User: What is the target, and where does the binder sit?

Reply: The target is a RepB family plasmid replication initiator protein from Gammaproteobacteria, possibly a single domain of it. A nanobody sits against a mostly helical surface, bordered by loops and a strand.

User: These are the starting sequences, each numbered straight through, without antibody numbering.

Target: MFNEHLPPLLYQLKQFIKYNLEHVKSFKNKYSMRVYEWLLKELTQRKTNKANVKISIDDFKFMLMLENNYHEYKLLNHWVLKPIAKDLNTYSNMNISIEKYGRPADSLVFQCELENQ

Starting nanobody: QVQLVESGGGLVQPRGSLRLSCAASGFTSSILIMSWYRQAPGKEREMVSTILIDPNVTNYSDSVKGRFTISRDNAKNTVYLHMNSLKPEDTAVYYCNAASDLISPWGQGTQVTVSS

Folding the sequences together gives this model.
Amino acid sequence: MFNEHLPPLLYQLKQFIKYNLEHVKSFKNKYSMRVYEWLLKELTQRKTNKANVKISIDDFKFMLMLENNYHEYKLLNHWVLKPIAKDLNTYSNMNISIEKYGRPADSLVFQCELENQ
Amino acid sequence: QVQLVESGGGLVQPRGSLRLSCAASGFTSSILIMSWYRQAPGKEREMVSTILIDPNVTNYSDSVKGRFTISRDNAKNTVYLHMNSLKPEDTAVYYCNAASDLISPWGQGTQVTVSS
Repeated sequence: MFNEHLPPLLYQLKQFIKYNLEHVKSFKNKYSMRVYEWLLKELTQRKTNKANVKISIDDFKFMLMLENNYHEYKLLNHWVLKPIAKDLNTYSNMNISIEKYGRPADSLVFQCELENQ
Repeated sequence: QVQLVESGGGLVQPRGSLRLSCAASGFTSSILIMSWYRQAPGKEREMVSTILIDPNVTNYSDSVKGRFTISRDNAKNTVYLHMNSLKPEDTAVYYCNAASDLISPWGQGTQVTVSS
């Protein structure tokens, strides 16, 4: 065990998430886990339980390997964003809402908050 | 120099209690996560409990929920593991981890032995 020079924060964050496995196994959408990990990393690095996290739609789709899918916002929202929000709000300790930004939409703002008992 | 020092281990009877401490020093950036792991002989190291320092969010493995509590000293980079209702299967070396953006070192470990 005694190599104390591990990769930074990400390993420990993934371990924290692993022990919510029962909750993440309930996720219906296959992208929900990756988005949860991303937002939890953002909140942890910002040292806060509540934040607005902005990402371009291109970067968001790149993160989810969706570069060739859902070219219209309406389709992205229906098939990806709404299912993710439902999953996180139903099965995790994170509450989110997602707003589009731009005309035409080119960015997303994730309003997110962690709950602690 | 970066250090994590665990203490509080020992021999205890079943259903007994112990409090482990982990004191962190020497970090040049904020500690964001602190965790307790344990490793029993012949087993993989497993997470016991983790705290996200700010926003003060905790998590526990299923095997310890309701029996163990992680807490921190707000004035210091110190976390505690309050272990209650101890069982022989809690016998292990308990390790502390602290993670910043830059590093995630481990302590040397403290032995907890719950006699059968």

How should I read the outcomes?

Reply: All structures and changes in binding here are computed predictions, and none is a measurement. Each trial edits the nanobody and is compared with the working design, the best one so far.

User: The first trial is Val57Arg, in CDR2. What happens?

Reply: Predicted affinity is much lower. Val57 rests against the target's Leu114, whereas the arginine variant has no reliable docked structure. A long, charged side chain probably suits that nonpolar contact poorly.

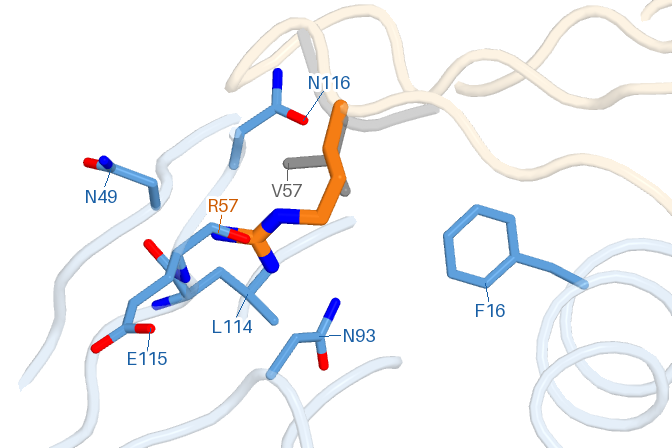
Val57Arg laid onto the earlier pose near the target's Phe16 and Leu114, with the old side chain gray, the new one orange and target residues blue. The close-ups each come from a single predicted structure, whose polar contacts are dashed; the description keeps to bonds found in a majority of the models.

User: What about Ile33Met/Pro55Trp/Pro105Asn, one edit in each CDR?

Reply: This gives far lower predicted affinity. Ile33 lies against the target's Leu9, Gln12, Leu13 and Thr44, Pro55 meets its Thr48 and Asn49, and Pro105 has no consistent contact. The variant's placement is uncertain, and no single edit can be blamed.

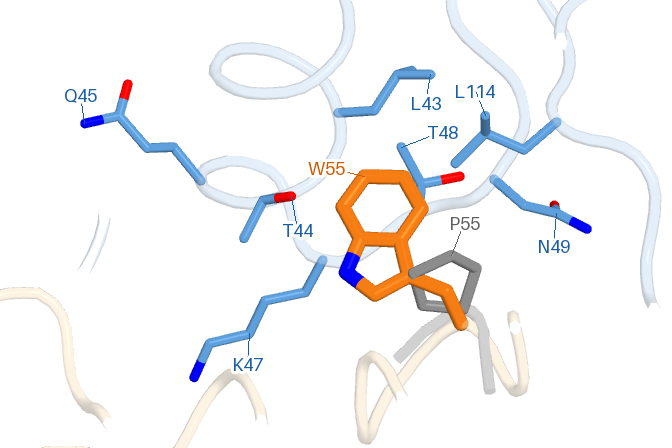
Pro55Trp with the target's Leu43, Thr44, Lys47, Thr48 and Asn49.

User: And Asn97Thr, in CDR3?

Reply: Predicted affinity is about the same, so Asn97 stays. Threonine keeps the hydrogen bond to the target's Gln12 but loses asparagine's packing against it, while the binder's Ser104 gains a hydrogen bond to the same glutamine. Either small polar residue appears to serve.

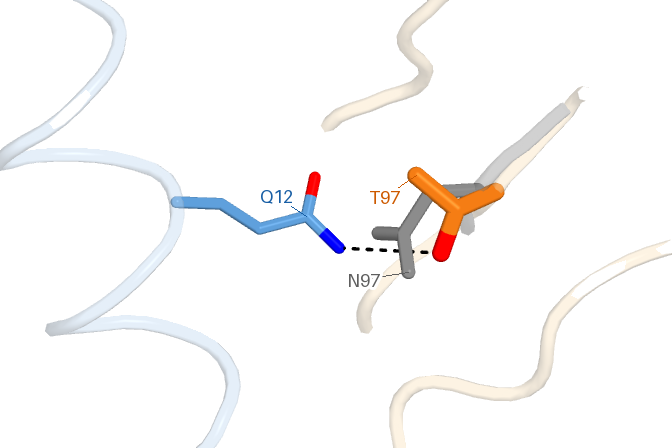
Asn97Thr with the target's Gln12.

User: How does Leu32Asn/Pro55Tyr/Asn59Phe fare?

Reply: It has lower predicted affinity. Leu32, in CDR1, touches the target's Leu9 and Lys47, and Asn59, in CDR2, lies against the target's Phe16 and hydrogen bonds to its backbone. The edits remove a nonpolar side chain at 32 and add rings at 55 and 59, but with no dependable model of the complex, the cause stays open.

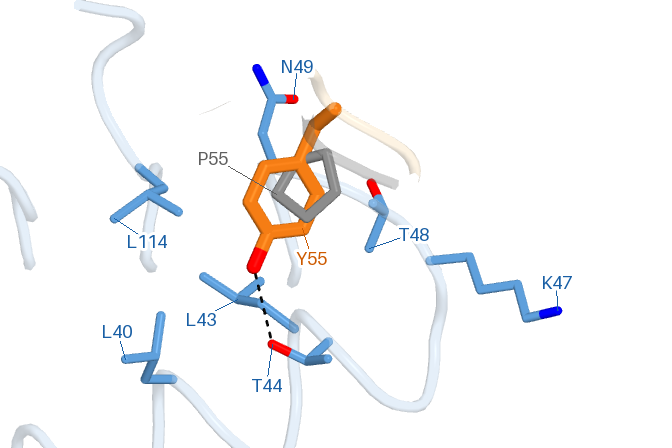
Pro55Tyr with the target's Leu40, Leu43, Thr48, Asn49 and Leu114.

User: Next is Thr50Arg/Asp54Asn/Pro105Ile.

Reply: Predicted affinity ends up much lower. In CDR2, Thr50 sits against the target's Phe16 and Asp54 against its Lys47. Arginine might crowd the ring, and asparagine removes a negative charge beside the lysine. Both are guesses, since the edits come together and the variant does not dock convincingly.

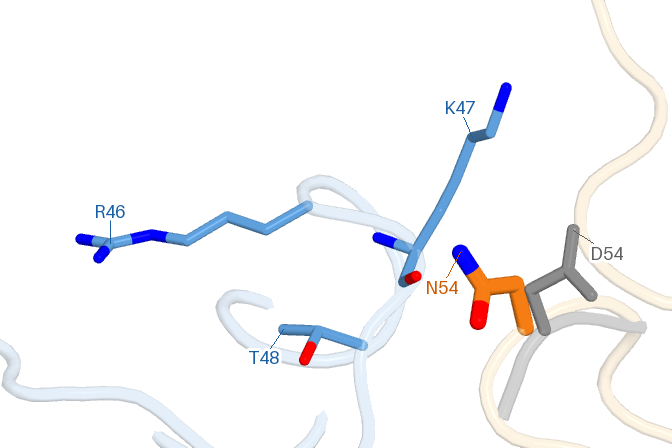
Asp54Asn laid onto the earlier pose, with the target's Arg46, Lys47 and Thr48.

User: What does Val57Leu do?

Reply: Predicted affinity is higher, and Leu57 enters the working design. Where valine reaches only the target's Leu114, leucine also reaches Phe16 and Gln117. The binder's Thr58 backbone gains a hydrogen bond to Gln117, its Leu32 meets Gln45 and its Leu52 meets Leu13, although its Ser30 loses a hydrogen bond to Lys47. The extra carbon likely fills the nonpolar patch better, without the charge that arginine brings.

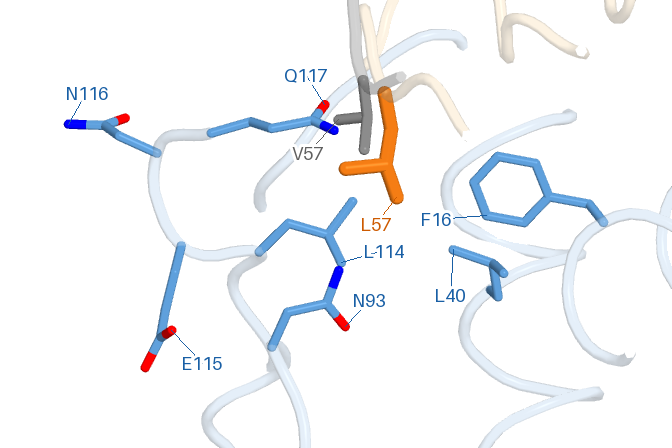
Val57Leu with the target's Phe16, Leu114 and Gln117.

User: Then Leu32Trp/Leu52Val/Leu57Met?

Reply: The prediction is for much lower affinity, with no trustworthy binding arrangement. Three packed leucines change at once, including Leu52 in CDR2, which nestles among the target's Leu13, Phe16 and Leu40. All the replacements are hydrophobic, which suggests that size and shape matter too, though their effects cannot be separated.

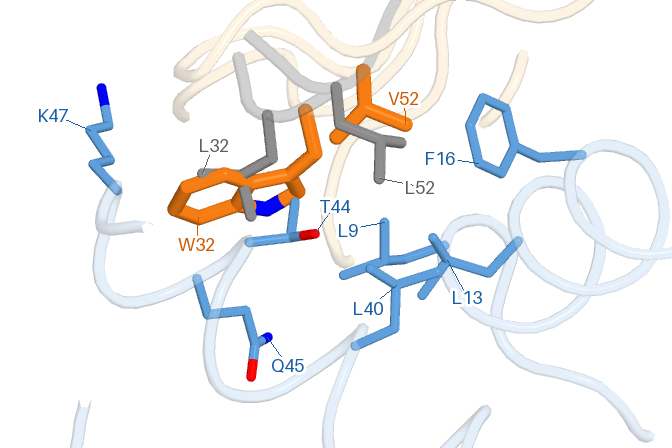
Leu32Trp and Leu52Val with the target's Leu9, Leu13, Phe16, Leu40 and Lys47.

User: What comes of Asp54Ile/Leu57Pro/Ser104Pro?

Reply: Predicted affinity is far lower. In the working design, Asp54 forms a salt bridge with the target's Lys47, and Ser104, in CDR3, touches its Pro8. The variant gives up that charge along with Leu57 and adds two backbone-restricting prolines. Its position on the target is unresolved, and any of the edits could contribute.

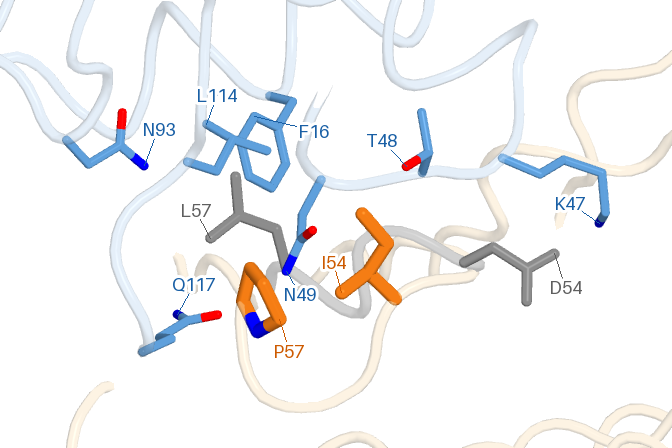
Asp54Ile and Leu57Pro laid onto the earlier pose, with the target's Phe16, Lys47 and Leu114.

User: And Leu57Pro alone?

Reply: On its own it also makes predicted affinity much lower, again without a credible complex. Proline probably cannot match leucine's reach to the target's Phe16, Leu114 and Gln117, and it may distort CDR2. This edit could account for the previous result, although that does not clear the other two.

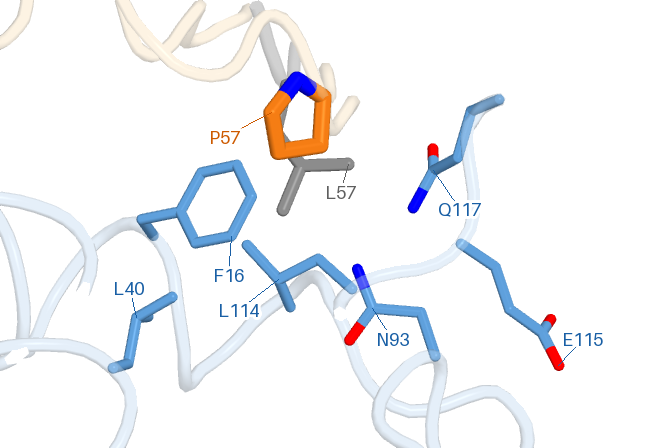
Leu57Pro with the target's Phe16, Leu114 and Gln117.

User: How about Leu52Phe?

Reply: Much lower affinity is predicted, and the variant finds no settled placement. The space among the target's Leu13, Phe16 and Leu40 accommodates leucine, but may be too tight for a rigid aromatic ring.

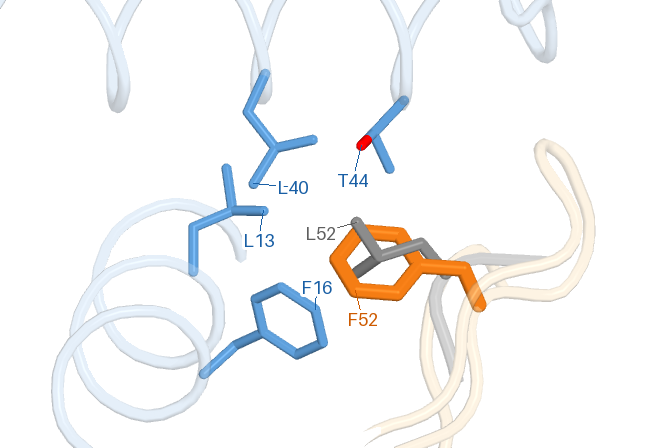
Leu52Phe with the target's Leu13, Phe16, Leu40 and Thr44.

User: What happens with Pro55Leu?

Reply: This edit brings higher predicted affinity and is carried forward. Proline, by now touching the target's Asn49 and Leu114, gives way to a leucine that contacts Leu43, Thr44, Lys47, Thr48 and Leu114. The binder's Ser30 regains its hydrogen bond to Lys47, while its Asp54 loses the salt bridge. Leucine seems to fill a hollow between helix, loop and strand that proline only edges into.

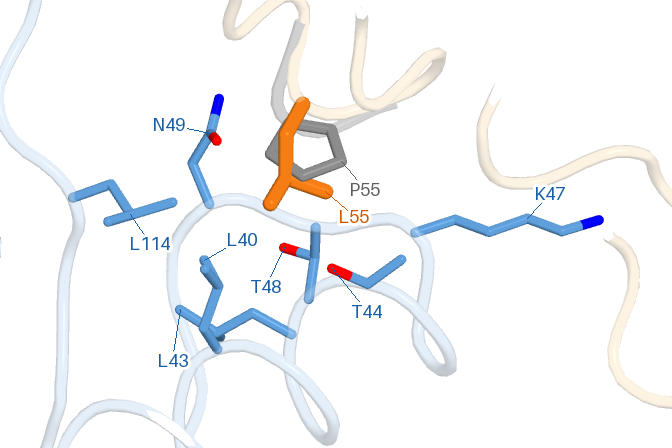
Pro55Leu with the target's Leu43, Thr44, Lys47, Thr48 and Leu114.

User: And Leu32Lys?

Reply: Predicted affinity is much lower. Lysine touches the same target residues as leucine, namely Leu9, Gln45 and Lys47. The binder's hydrogen bond to Lys47 shifts from Ser30 to the Ser29 backbone, and its Ala99 gains contact with Gln12. These small changes hardly explain the loss, but a positive charge beside the target's own lysine and a leucine is plausibly costly.

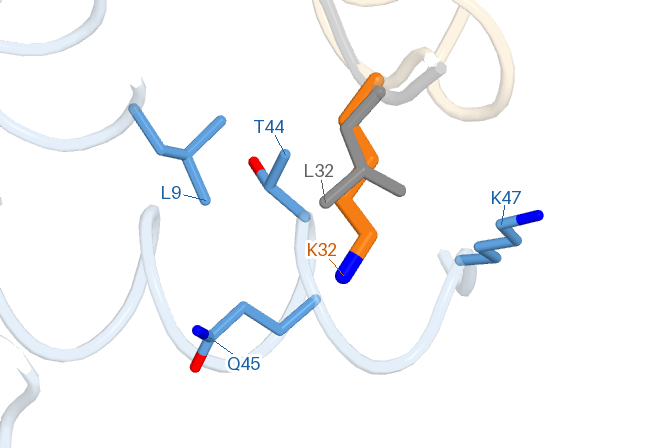
Leu32Lys with the target's Leu9, Gln45 and Lys47.

User: What does Asn59Gly do?

Reply: It leaves predicted affinity essentially unchanged and is not adopted. Asn59 here hydrogen bonds to the backbone of the target's Phe16 and Tyr19, and lies against both and Asn20. Glycine only grazes Phe16, and the binder's Ser35 loses a hydrogen bond to Gln12. Asparagine's contacts apparently bring little net benefit, perhaps because burying polar groups means stripping water from them.

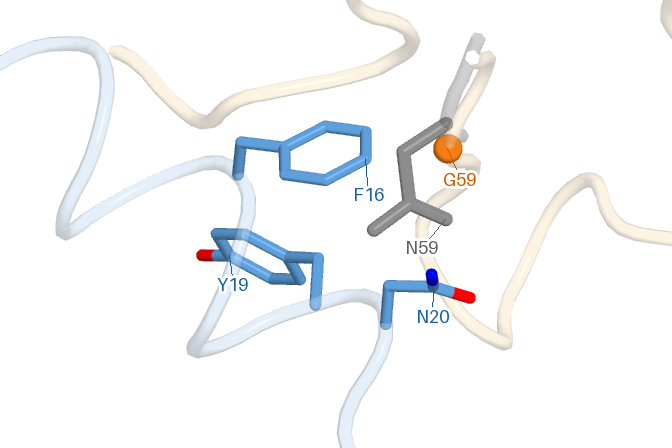
Asn59Gly with the target's Phe16, Tyr19 and Asn20.

User: And Asn59Tyr?

Reply: With tyrosine, predicted affinity is lower. It lies against the target's Phe16 and Asn20, and trades the backbone hydrogen bonds for one to His23. The binder's Leu32 and Ala99 gain contacts with Thr44 and Gln12 respectively, but its Ser35 hydrogen bond and Tyr37 packing at Gln12 are lost. The ring may nudge the nanobody into a poorer fit.

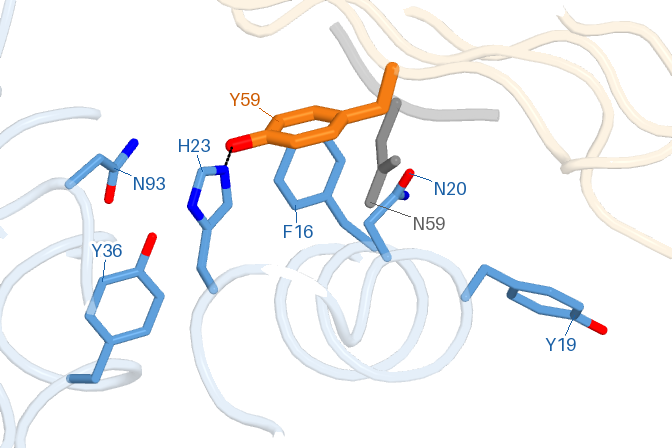
Asn59Tyr with the target's Phe16, Tyr19, Asn20 and His23.

User: Next comes Leu32Lys/Leu52Tyr/Asn59Pro.

Reply: Predicted affinity is far lower, and no clear docking emerges. Leu32Lys is already costly alone, and tyrosine puts a ring beside the target's Leu13, Phe16 and Leu40, where phenylalanine fares badly. Proline's share is unknown.

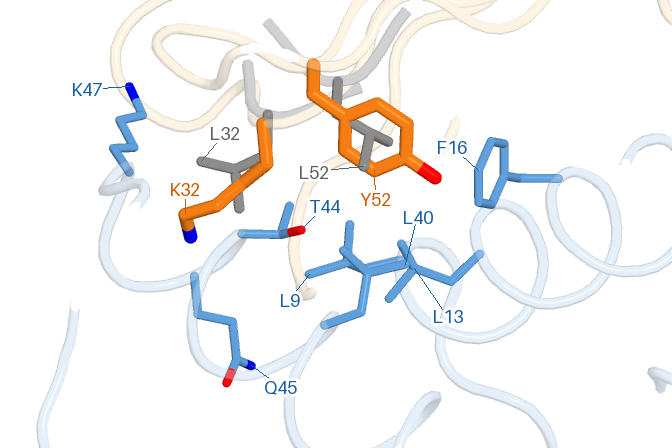
Leu52Tyr and Leu32Lys with the target's Leu9, Leu13, Phe16, Leu40 and Lys47.

User: What about Ile33Met/Asn59Gly/Leu102Tyr?

Reply: Together they give higher predicted affinity, and all three join the working design. Met33 keeps isoleucine's contacts with the target's Leu9, Gln12 and Leu13. Gly59 only skims the target's Phe16 and Asn20, and Tyr102, in CDR3, brushes its Pro8, where leucine has no consistent partner.

Elsewhere, the binder's framework Met47 gains contact with Gln15 and Phe16, and its Leu55 with Asn49. Its Ser35 hydrogen bond and Tyr37 packing at Gln12 disappear, as does Leu52's contact with Phe16. Glycine alone is neutral, so the gain presumably involves another edit or the combination, but none can be singled out.

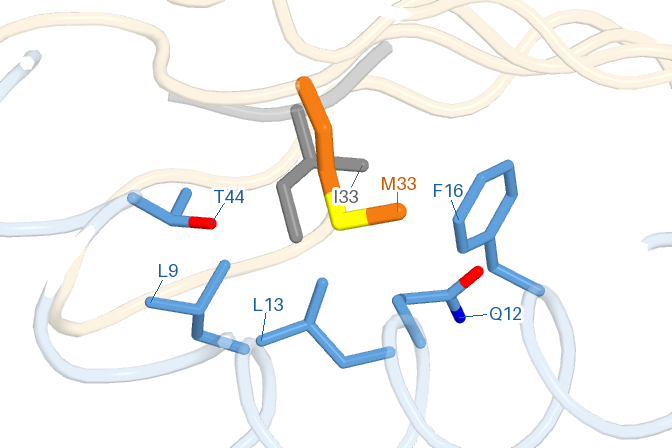
Ile33Met with the target's Leu9, Gln12 and Leu13.

User: And Gly59Ser?

Reply: Predicted affinity is much lower, so glycine stays. Serine lies against the target's Phe16 and hydrogen bonds to its backbone and to Asn20. The binder's Leu52, Leu57 and Ser104 gain contacts with Phe16, Leu114 and Pro8 respectively, while its Met47 loses Phe16. The contacts do not explain so large a drop, especially as the bigger asparagine is tolerated in an earlier design.

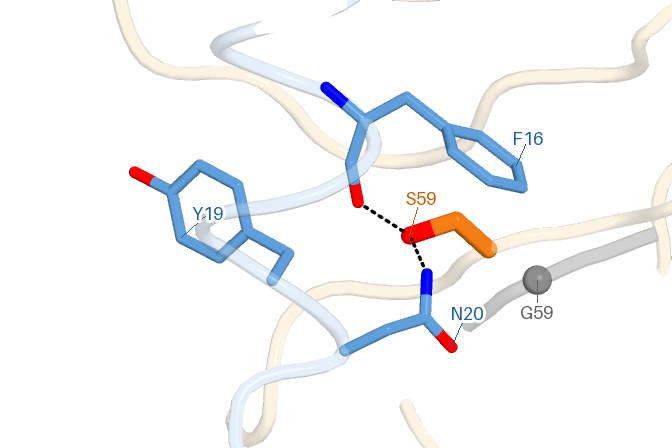
Gly59Ser with the target's Phe16, Tyr19 and Asn20.

User: Which design is best overall?

Reply: The one carrying Ile33Met/Pro55Leu/Val57Leu/Asn59Gly/Leu102Tyr. Its predicted affinity is much higher than the starting design's, and its interface is modelled with confidence.

Final nanobody: QVQLVESGGGLVQPRGSLRLSCAASGFTSSILMMSWYRQAPGKEREMVSTILIDLNLTGYSDSVKGRFTISRDNAKNTVYLHMNSLKPEDTAVYYCNAASDYISPWGQGTQVTVSS

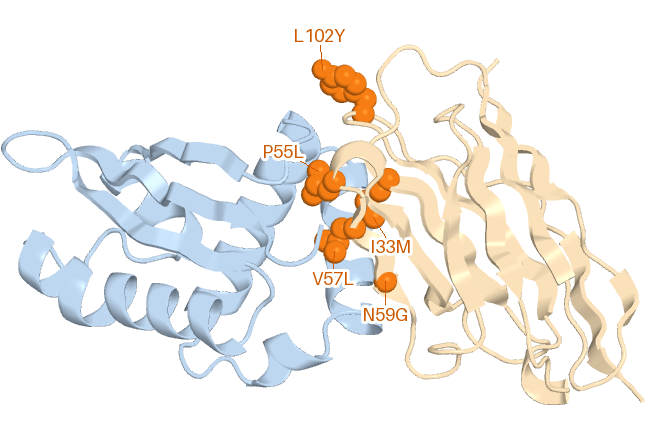
The whole final complex, with the target pale blue, the binder pale orange and the side chains that differ from the start as orange spheres.

User: So what does this target want from a binder?

Reply: The predictions favor medium-sized nonpolar side chains in CDR1 and CDR2. The clearest gains come from leucine at binder position 55, against the target's Leu43, Thr44 and neighboring loop, and at 57, against its Phe16. Leucine also suits position 52, by the target's Leu13 and Leu40, and position 32, by its Leu9 and Lys47. Isoleucine or methionine serves at 33.

Around this core, the binder's Ser30, Tyr37 and Asp101 hydrogen bond to the target's Lys47, Gln12 and Gln45 respectively, and its Met47 covers Gln15, Phe16 and Tyr19, though no trial edits these positions. Position 97 accepts asparagine or threonine, and the best design has glycine at 59.

The predictions argue against lysine at 32, phenylalanine at 52, arginine or proline at 57, and tyrosine or serine at 59. They favor well-fitted nonpolar packing, and extra hydrogen bonds alone do not guarantee higher predicted affinity.